User: Which surface does this nanobody cover on its target, a toxin-antitoxin system protein from the Terrabacteria group?

Target: MATTTVRVKTKTHQALRERAKERGESLTDTLDHLVEEDRRQRMIEGAQKAWAALREDPEAWAEWQAEMALWDSTSADGLEDESDVEW

Starting nanobody: QVQLQESGGGLVQAGGSLRLSCAASGTIYGRGFMGWYRQAPGKERELVAGILSRRITLYADSVKGRFTISRDNAKNTVYLQMNSLKPEDTAVYYCAVLLFGPRNMEVLGPYWGQGTQVTVSS

The two are predicted to dock like this:
Amino acid sequence: MATTTVRVKTKTHQALRERAKERGESLTDTLDHLVEEDRRQRMIEGAQKAWAALREDPEAWAEWQAEMALWDSTSADGLEDESDVEW
Amino acid sequence: QVQLQESGGGLVQAGGSLRLSCAASGTIYGRGFMGWYRQAPGKERELVAGILSRRITLYADSVKGRFTISRDNAKNTVYLQMNSLKPEDTAVYYCAVLLFGPRNMEVLGPYWGQGTQVTVSS
């Protein structure tokens, strides 16, 4: 695995060391995890926007809930009423 | 476990069209946000288009009006129709899925496909 070096501010370096110690991992692994989490967060921002748009559109929301009810059907006796379960 | 298989990439002249497909296996119906992301050499991977439901889609500004995302729930497949392609659309295109819980915004994934190369020549 190729590696390289970067200059960081002292305060940032200390924060990374503390995070790595808490997680029981190397500084290199901590950086990899933080970068990957940032990529994941940026990816999910679009999906979260789509989710909010779904919740704000009554027709879309009703269609989605109907699809979920069909998808979640799993019992020979039928499902208990899920009106109290928040999705 | 979700597995994704992309297809439809290739070489095309500027102004041309391609249609990408992403078939998903596993239980993602109704709970997944499916998206197409792209990565050009030396650049970060970026969202191109995403779909949560028939009515809820998103597009990057750079592709609006040219690309269309659609989903066939019966086949667990998402499509990206790419029209009026430009050289700057050249990239590896990845299909991805994120699964949402309805409460607390718990997110599983992303689950990635292997990528398909799209090359647009001038």

Expert: It covers a helical stretch with hydrophobic M43, I44, A47, A50, W51 and L54, flanked by R39 and R40 at one end and acidic E59, E63 and D72 beyond the other. Structures and binding changes here are computed by a model, not measured. Numbering is sequential along each chain; edits are always in the binder, and the partners they contact belong to the target.

User: What happens with F to T at position 33, R to I at 54, P to D at 102 and G to S at 109?

Expert: This trial is predicted to be deleterious. Binder F33 lay against A47 and A50, P102 against W87, and G109's backbone hydrogen-bonded to R40. The variant has no reliable placement, leaving the cause open.

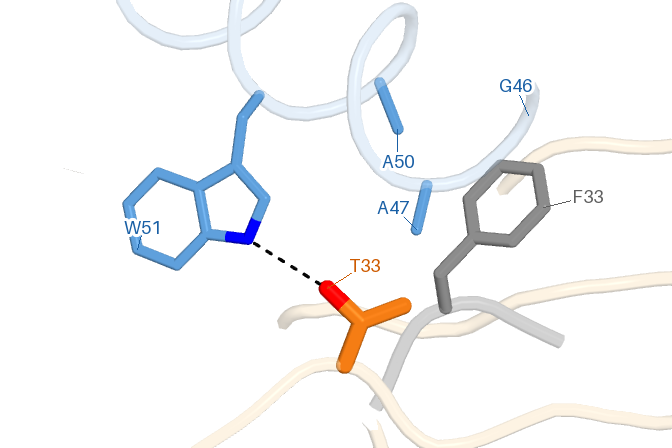
F to T at position 33 near target A47 and A50, with the old side chain gray, the new orange and target residues blue. Here and below, any dashes link polar atoms that lie close in one sampled model; some don't hold up in repeat predictions, and the text doesn't count them.

User: And G to R at position 30, P to A at 102 and R to Y at 103?

Expert: The set is predicted to be beneficial and becomes the best design so far. In CDR1, arginine reaches W71, where glycine only grazed W64 and M68. Its long side chain may suit that aromatic surface, though the other edits could contribute despite making no lasting contacts.

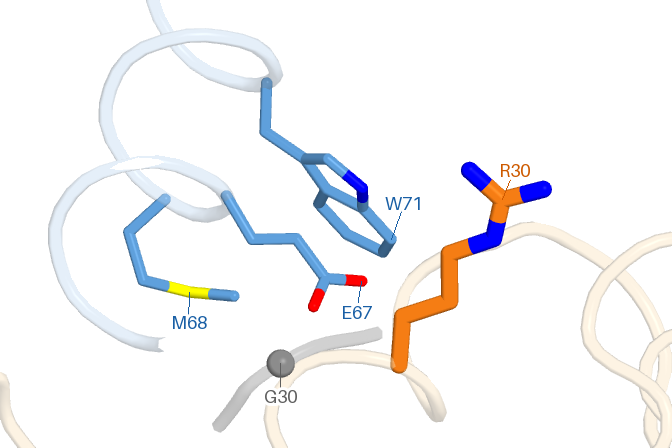
G to R at position 30, near target M68 and W71.

User: What about I to M at position 56, L to F at 98, F to Y at 100 and P to N at 110?

Expert: These are predicted to be strongly deleterious and are dropped. Binder I56 covered A50, A53 and L54, while L98 and F100 shared A47. Larger replacements may crowd the helix, but no dependable pose emerges to show it.

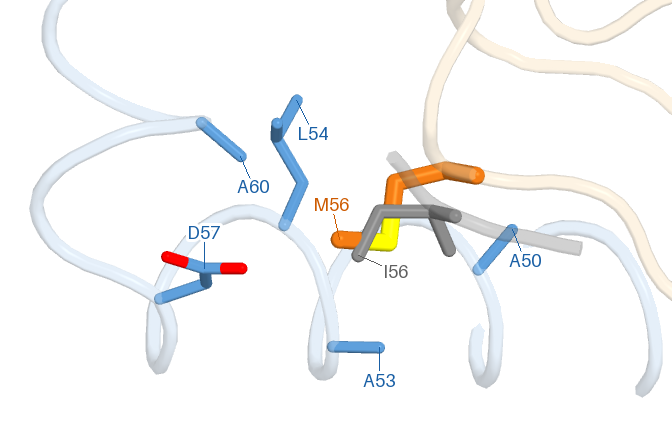
I to M at position 56, near target A50, A53 and L54.

User: Y to R at position 29, with S to N at 53?

Expert: The pair is predicted to be deleterious. Neither residue at 29 holds a contact. Asparagine meets W64 where serine brushed L54, and the binder shifts, but the contacts do not explain the loss.

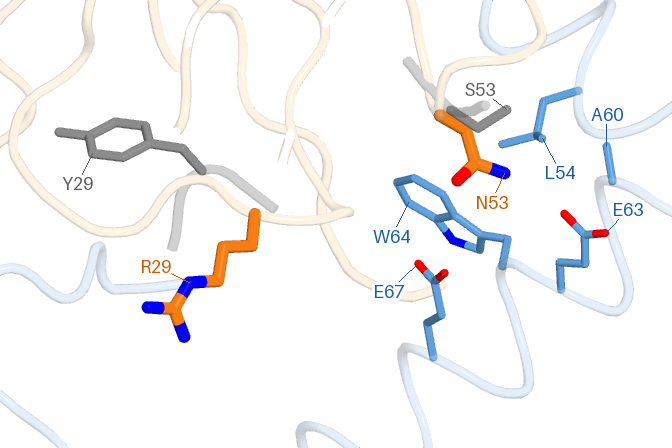
S to N at position 53 and Y to R at 29, with target L54 and W64.

User: How about F to Y at position 33, A to G at 102, V to A at 107 and P to S at 110?

Expert: This combination is also predicted to be deleterious. Tyrosine adds M43, but alanine at 107 gives up valine's I44 packing and backbone hydrogen bond to R40. The binder moves and its Y37 loses a hydrogen bond to M43; these losses may outweigh the gains.

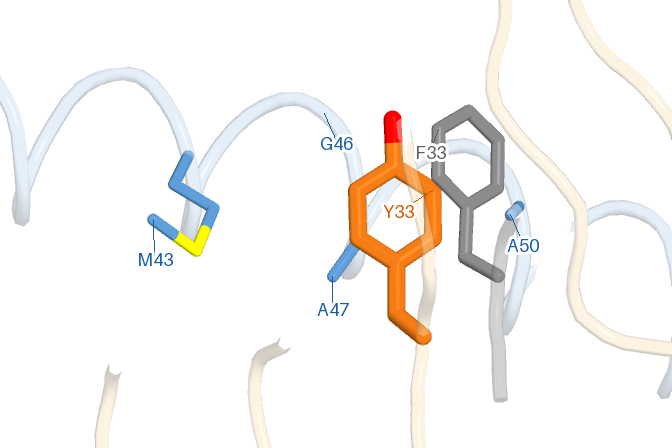
F to Y at position 33, near target M43, A47 and A50.

User: I to G at position 28 and V to I at 107?

Expert: Together they are predicted to be beneficial, giving a new best design so far. In CDR3, isoleucine keeps the R40 bond and I44 packing while reaching A47 and Q48. Its extra carbon plausibly fills space along the helix, although position 28, without steady contacts, could act indirectly.

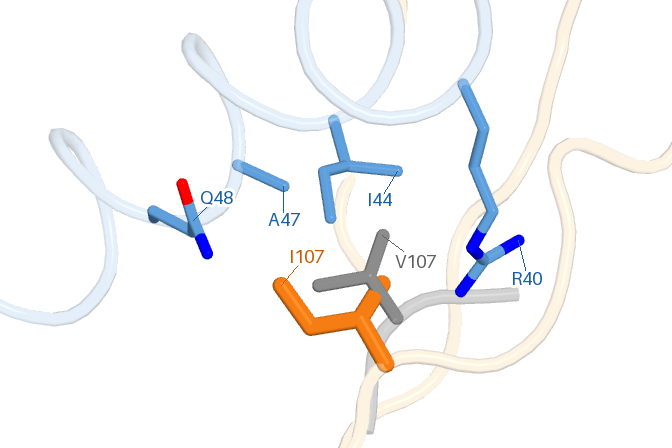
V to I at position 107, near target R40, I44, A47 and Q48.

User: N to T at position 104 and P to A at 110?

Expert: The predicted effect is deleterious. Alanine adds R40 to proline's M43 contact, and threonine skims W51. However, the binder shifts, its R31 trades a D72 salt bridge for one with E67, and its N73 loses a hydrogen bond. Neither edit can be singled out.

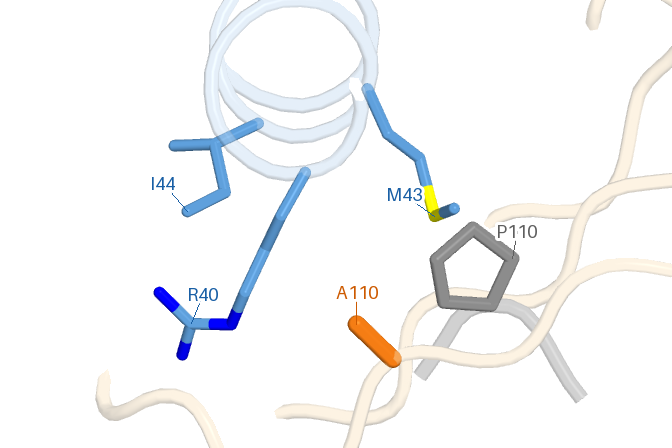
P to A at position 110, near target R40 and M43.

User: What of I to L at position 51, I to V at 56, L to M at 58 and M to L at 105?

Expert: They are predicted to be neutral and are not kept. Position 51 gains W87 and 58 gains K49, while 56 loses A53 and 105 loses W51. These conservative hydrophobic swaps may offset each other.

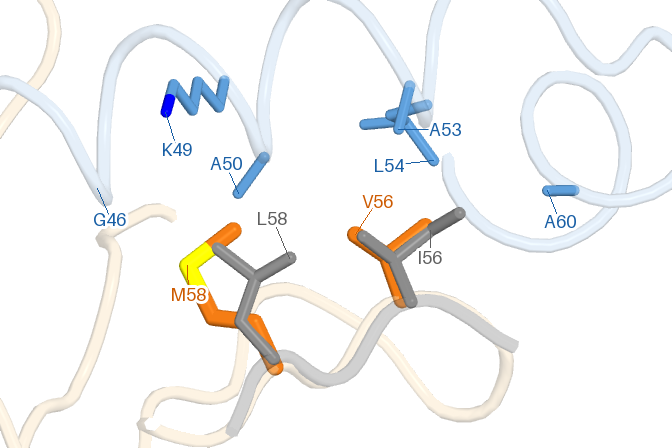
I to V at position 56 and L to M at 58, near target K49, A50 and A53.

User: L to Y at position 52, R to V at 55 and L to V at 58?

Expert: This CDR2 set is predicted to be strongly deleterious. Valine cannot keep the salt bridges from binder R55 to E59 and E63, a likely cost. Tyrosine trades A50 for W64, position 58 loses G46, and the pose changes.

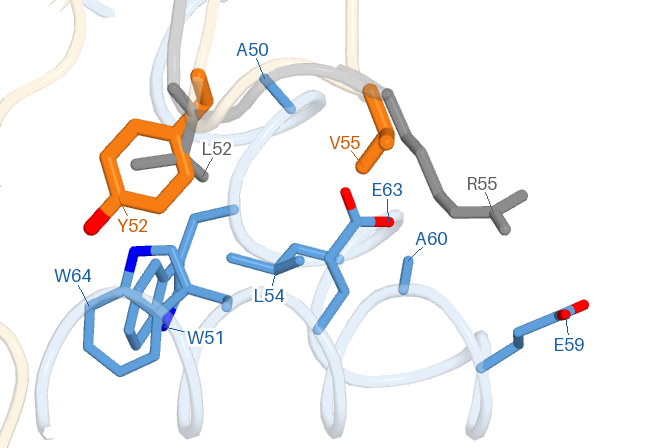
L to Y at position 52 and R to V at 55, near target W51, E59 and E63.

User: F to G at position 33, L to Y at 52, L to I at 58 and I to V at 107?

Expert: The prediction is strongly deleterious, with no trustworthy pose. Binder F33, L52 and L58 all met A50. Removing the ring while reshaping the other residues probably disrupts that shared hydrophobic patch.

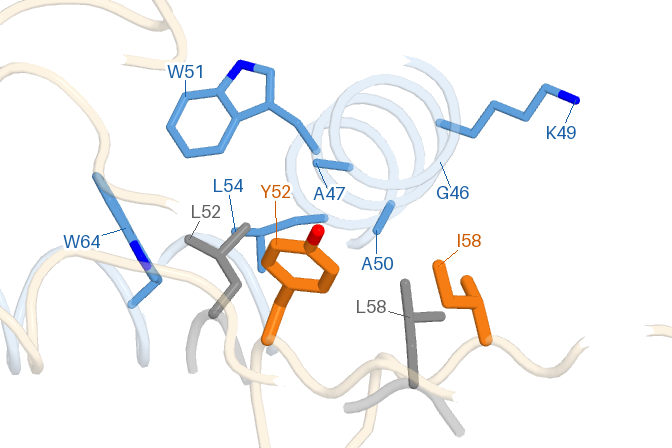
L to Y at position 52 and L to I at 58, near target A50 and W51.

User: L to V at position 98, F to L at 100, M to G at 105 and P to A at 110?

Expert: These are predicted to be beneficial and make the new best design so far. Positions 100 and 105 loosen on W51, the binder shifts, and valine trades I44 for M43. Alanine, whose backbone can donate a hydrogen bond unlike proline's, bonds to R40 and packs against R40, M43 and I44. The same edit appeared in a deleterious pair, so its value may depend on the smaller neighbors.

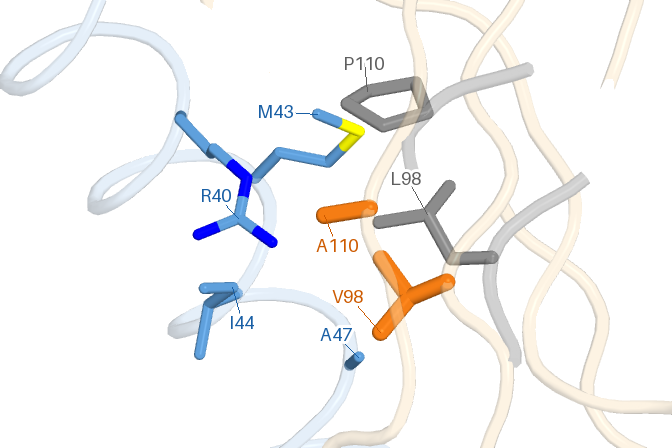
P to A at position 110 and L to V at 98, near target R40, M43 and I44.

User: F to I at position 33, I to V at 51 and N to Q at 104?

Expert: That trial is predicted to be deleterious. Phenylalanine spanned G46, A47 and A50, whereas isoleucine reaches only A47; the other edited positions barely engage the target. A broad ring seems suited to this flat patch of small residues.

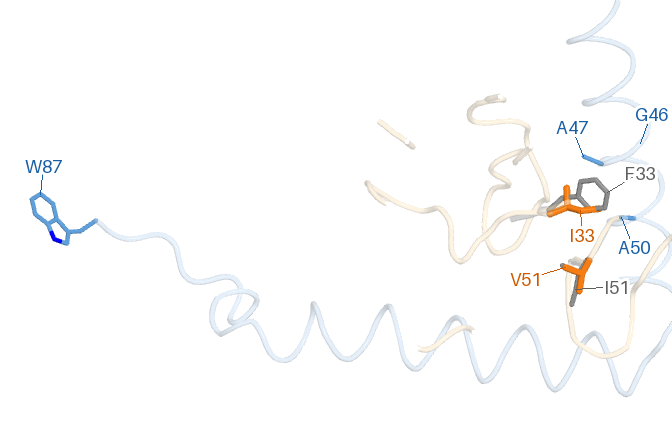
F to I at position 33 and I to V at 51, with target G46, A47 and A50.

User: F to P at position 33, L to Y at 52, L to V at 100 and Y to F at 111?

Expert: A strongly deleterious effect is predicted, and the binder's placement is uncertain. Binder F33 and L52 covered the surface from G46 to L54, while L100 and Y111 made only glancing contacts, so the first two edits are likelier causes.

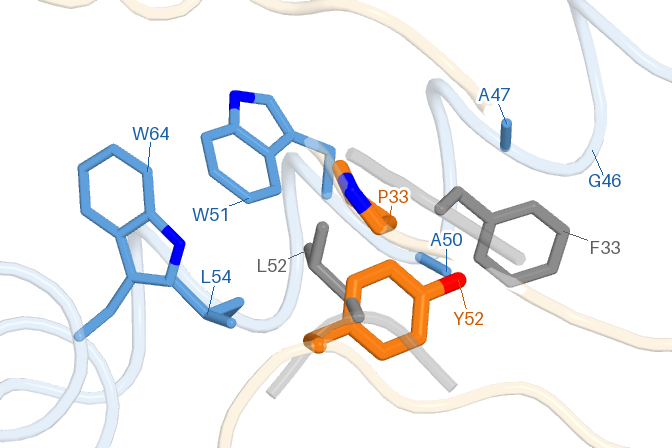
L to Y at position 52 and F to P at 33, near target A47, A50 and W51.

User: L to F at position 52 and S to P at 53?

Expert: This pair is predicted to be strongly deleterious, again without a convincing pose. Leucine sat among A50, W51, L54 and W64. A ring may be too bulky there, though proline could also distort CDR2.

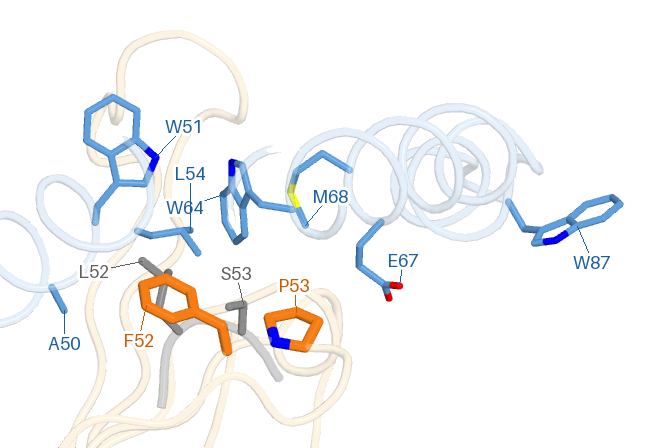
L to F at position 52 and S to P at 53, near target W51, L54 and W64.

User: Y to R at position 29 and Y to K at 103?

Expert: These edits are predicted to be neutral and are left behind. Position 29 moves from brushing W71 to contacting S75, while 103 gives up M68, which binder R31 picks up. Neither tyrosine appears essential.

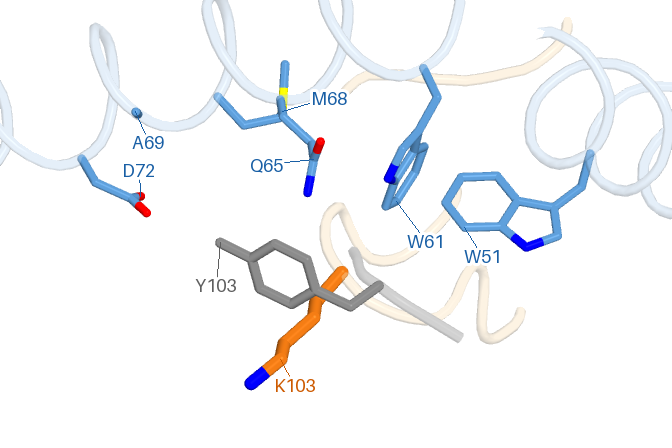
Y to K at position 103, near target W51, W61 and M68.

User: F to Y at position 33, R to E at 54, A to P at 102 and A to P at 110?

Expert: Together they are predicted to be strongly deleterious. Tyrosine keeps phenylalanine's partners, but the charge reversal at 54 removes an E63 salt bridge. The prolines lose backbone hydrogen bonds to W64 and R40 as the binder shifts. These polar losses probably add up.

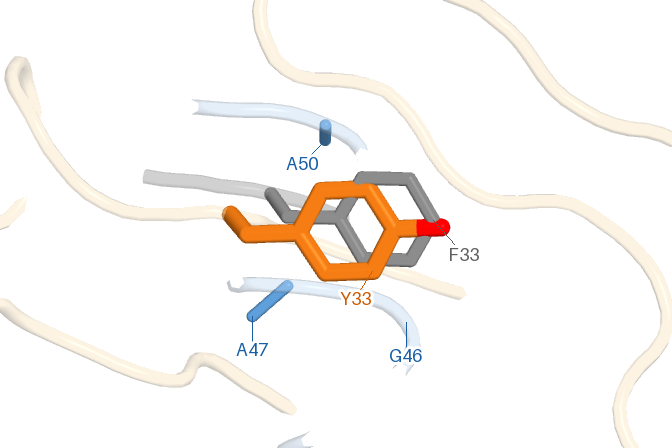
F to Y at position 33, near target G46, A47 and A50.

User: L to W at position 58 and G to L at 105?

Expert: The outcome is predicted to be deleterious. Position 105 gains packing on Q48 and W51, but tryptophan loses leucine's hold on K49 and A50, perhaps because it is too large to fit.

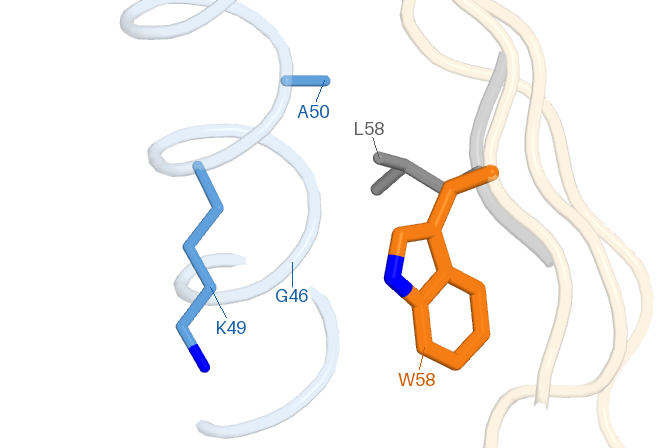
L to W at position 58, near target K49 and A50.

User: A to S at position 102 and G to F at 109?

Expert: This pair is predicted to be deleterious. Serine preserves alanine's W64 bond and M68 packing. Phenylalanine finds no partner where glycine grazed R40, and binder A110 loses its R40 packing, suggesting that bulk disturbs this turn.

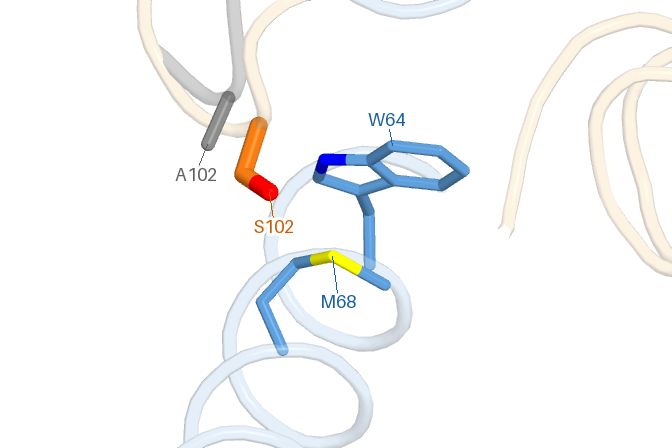
A to S at position 102, near target W64 and M68.

User: Which design comes out best, and what does this target want?

Expert: The best design carries G28, R30, V98, L100, A102, Y103, G105, I107 and A110. It is predicted to bind far better than the start, with moderate confidence in its interface.

Final nanobody: QVQLQESGGGLVQAGGSLRLSCAASGTGYRRGFMGWYRQAPGKERELVAGILSRRITLYADSVKGRFTISRDNAKNTVYLQMNSLKPEDTAVYYCAVVLLGAYNGEILGAYWGQGTQVTVSS

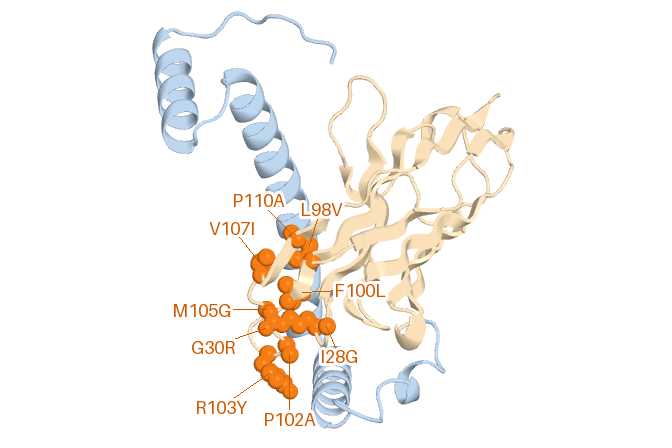
The whole final complex, with the target pale blue, the binder pale orange and changed side chains as orange spheres.

Every trial combines edits, so individual preferences are inferences. The predictions favor binder F33 over the small target residues G46, A47 and A50, with aliphatic side chains at 52, 56 and 58 around A50. They favor arginines at binder 31, 54 and 55 facing the target's glutamates, and framework Y37 and W112 against M43. In CDR3, they favor compact V98 and I107 along M43 and I44, with alanines at 102 and 110 making backbone hydrogen bonds to W64 and R40. They disfavor designs that replace F33, put rings at 52, 58 or 109, remove the CDR2 arginines, or restore the CDR3 prolines.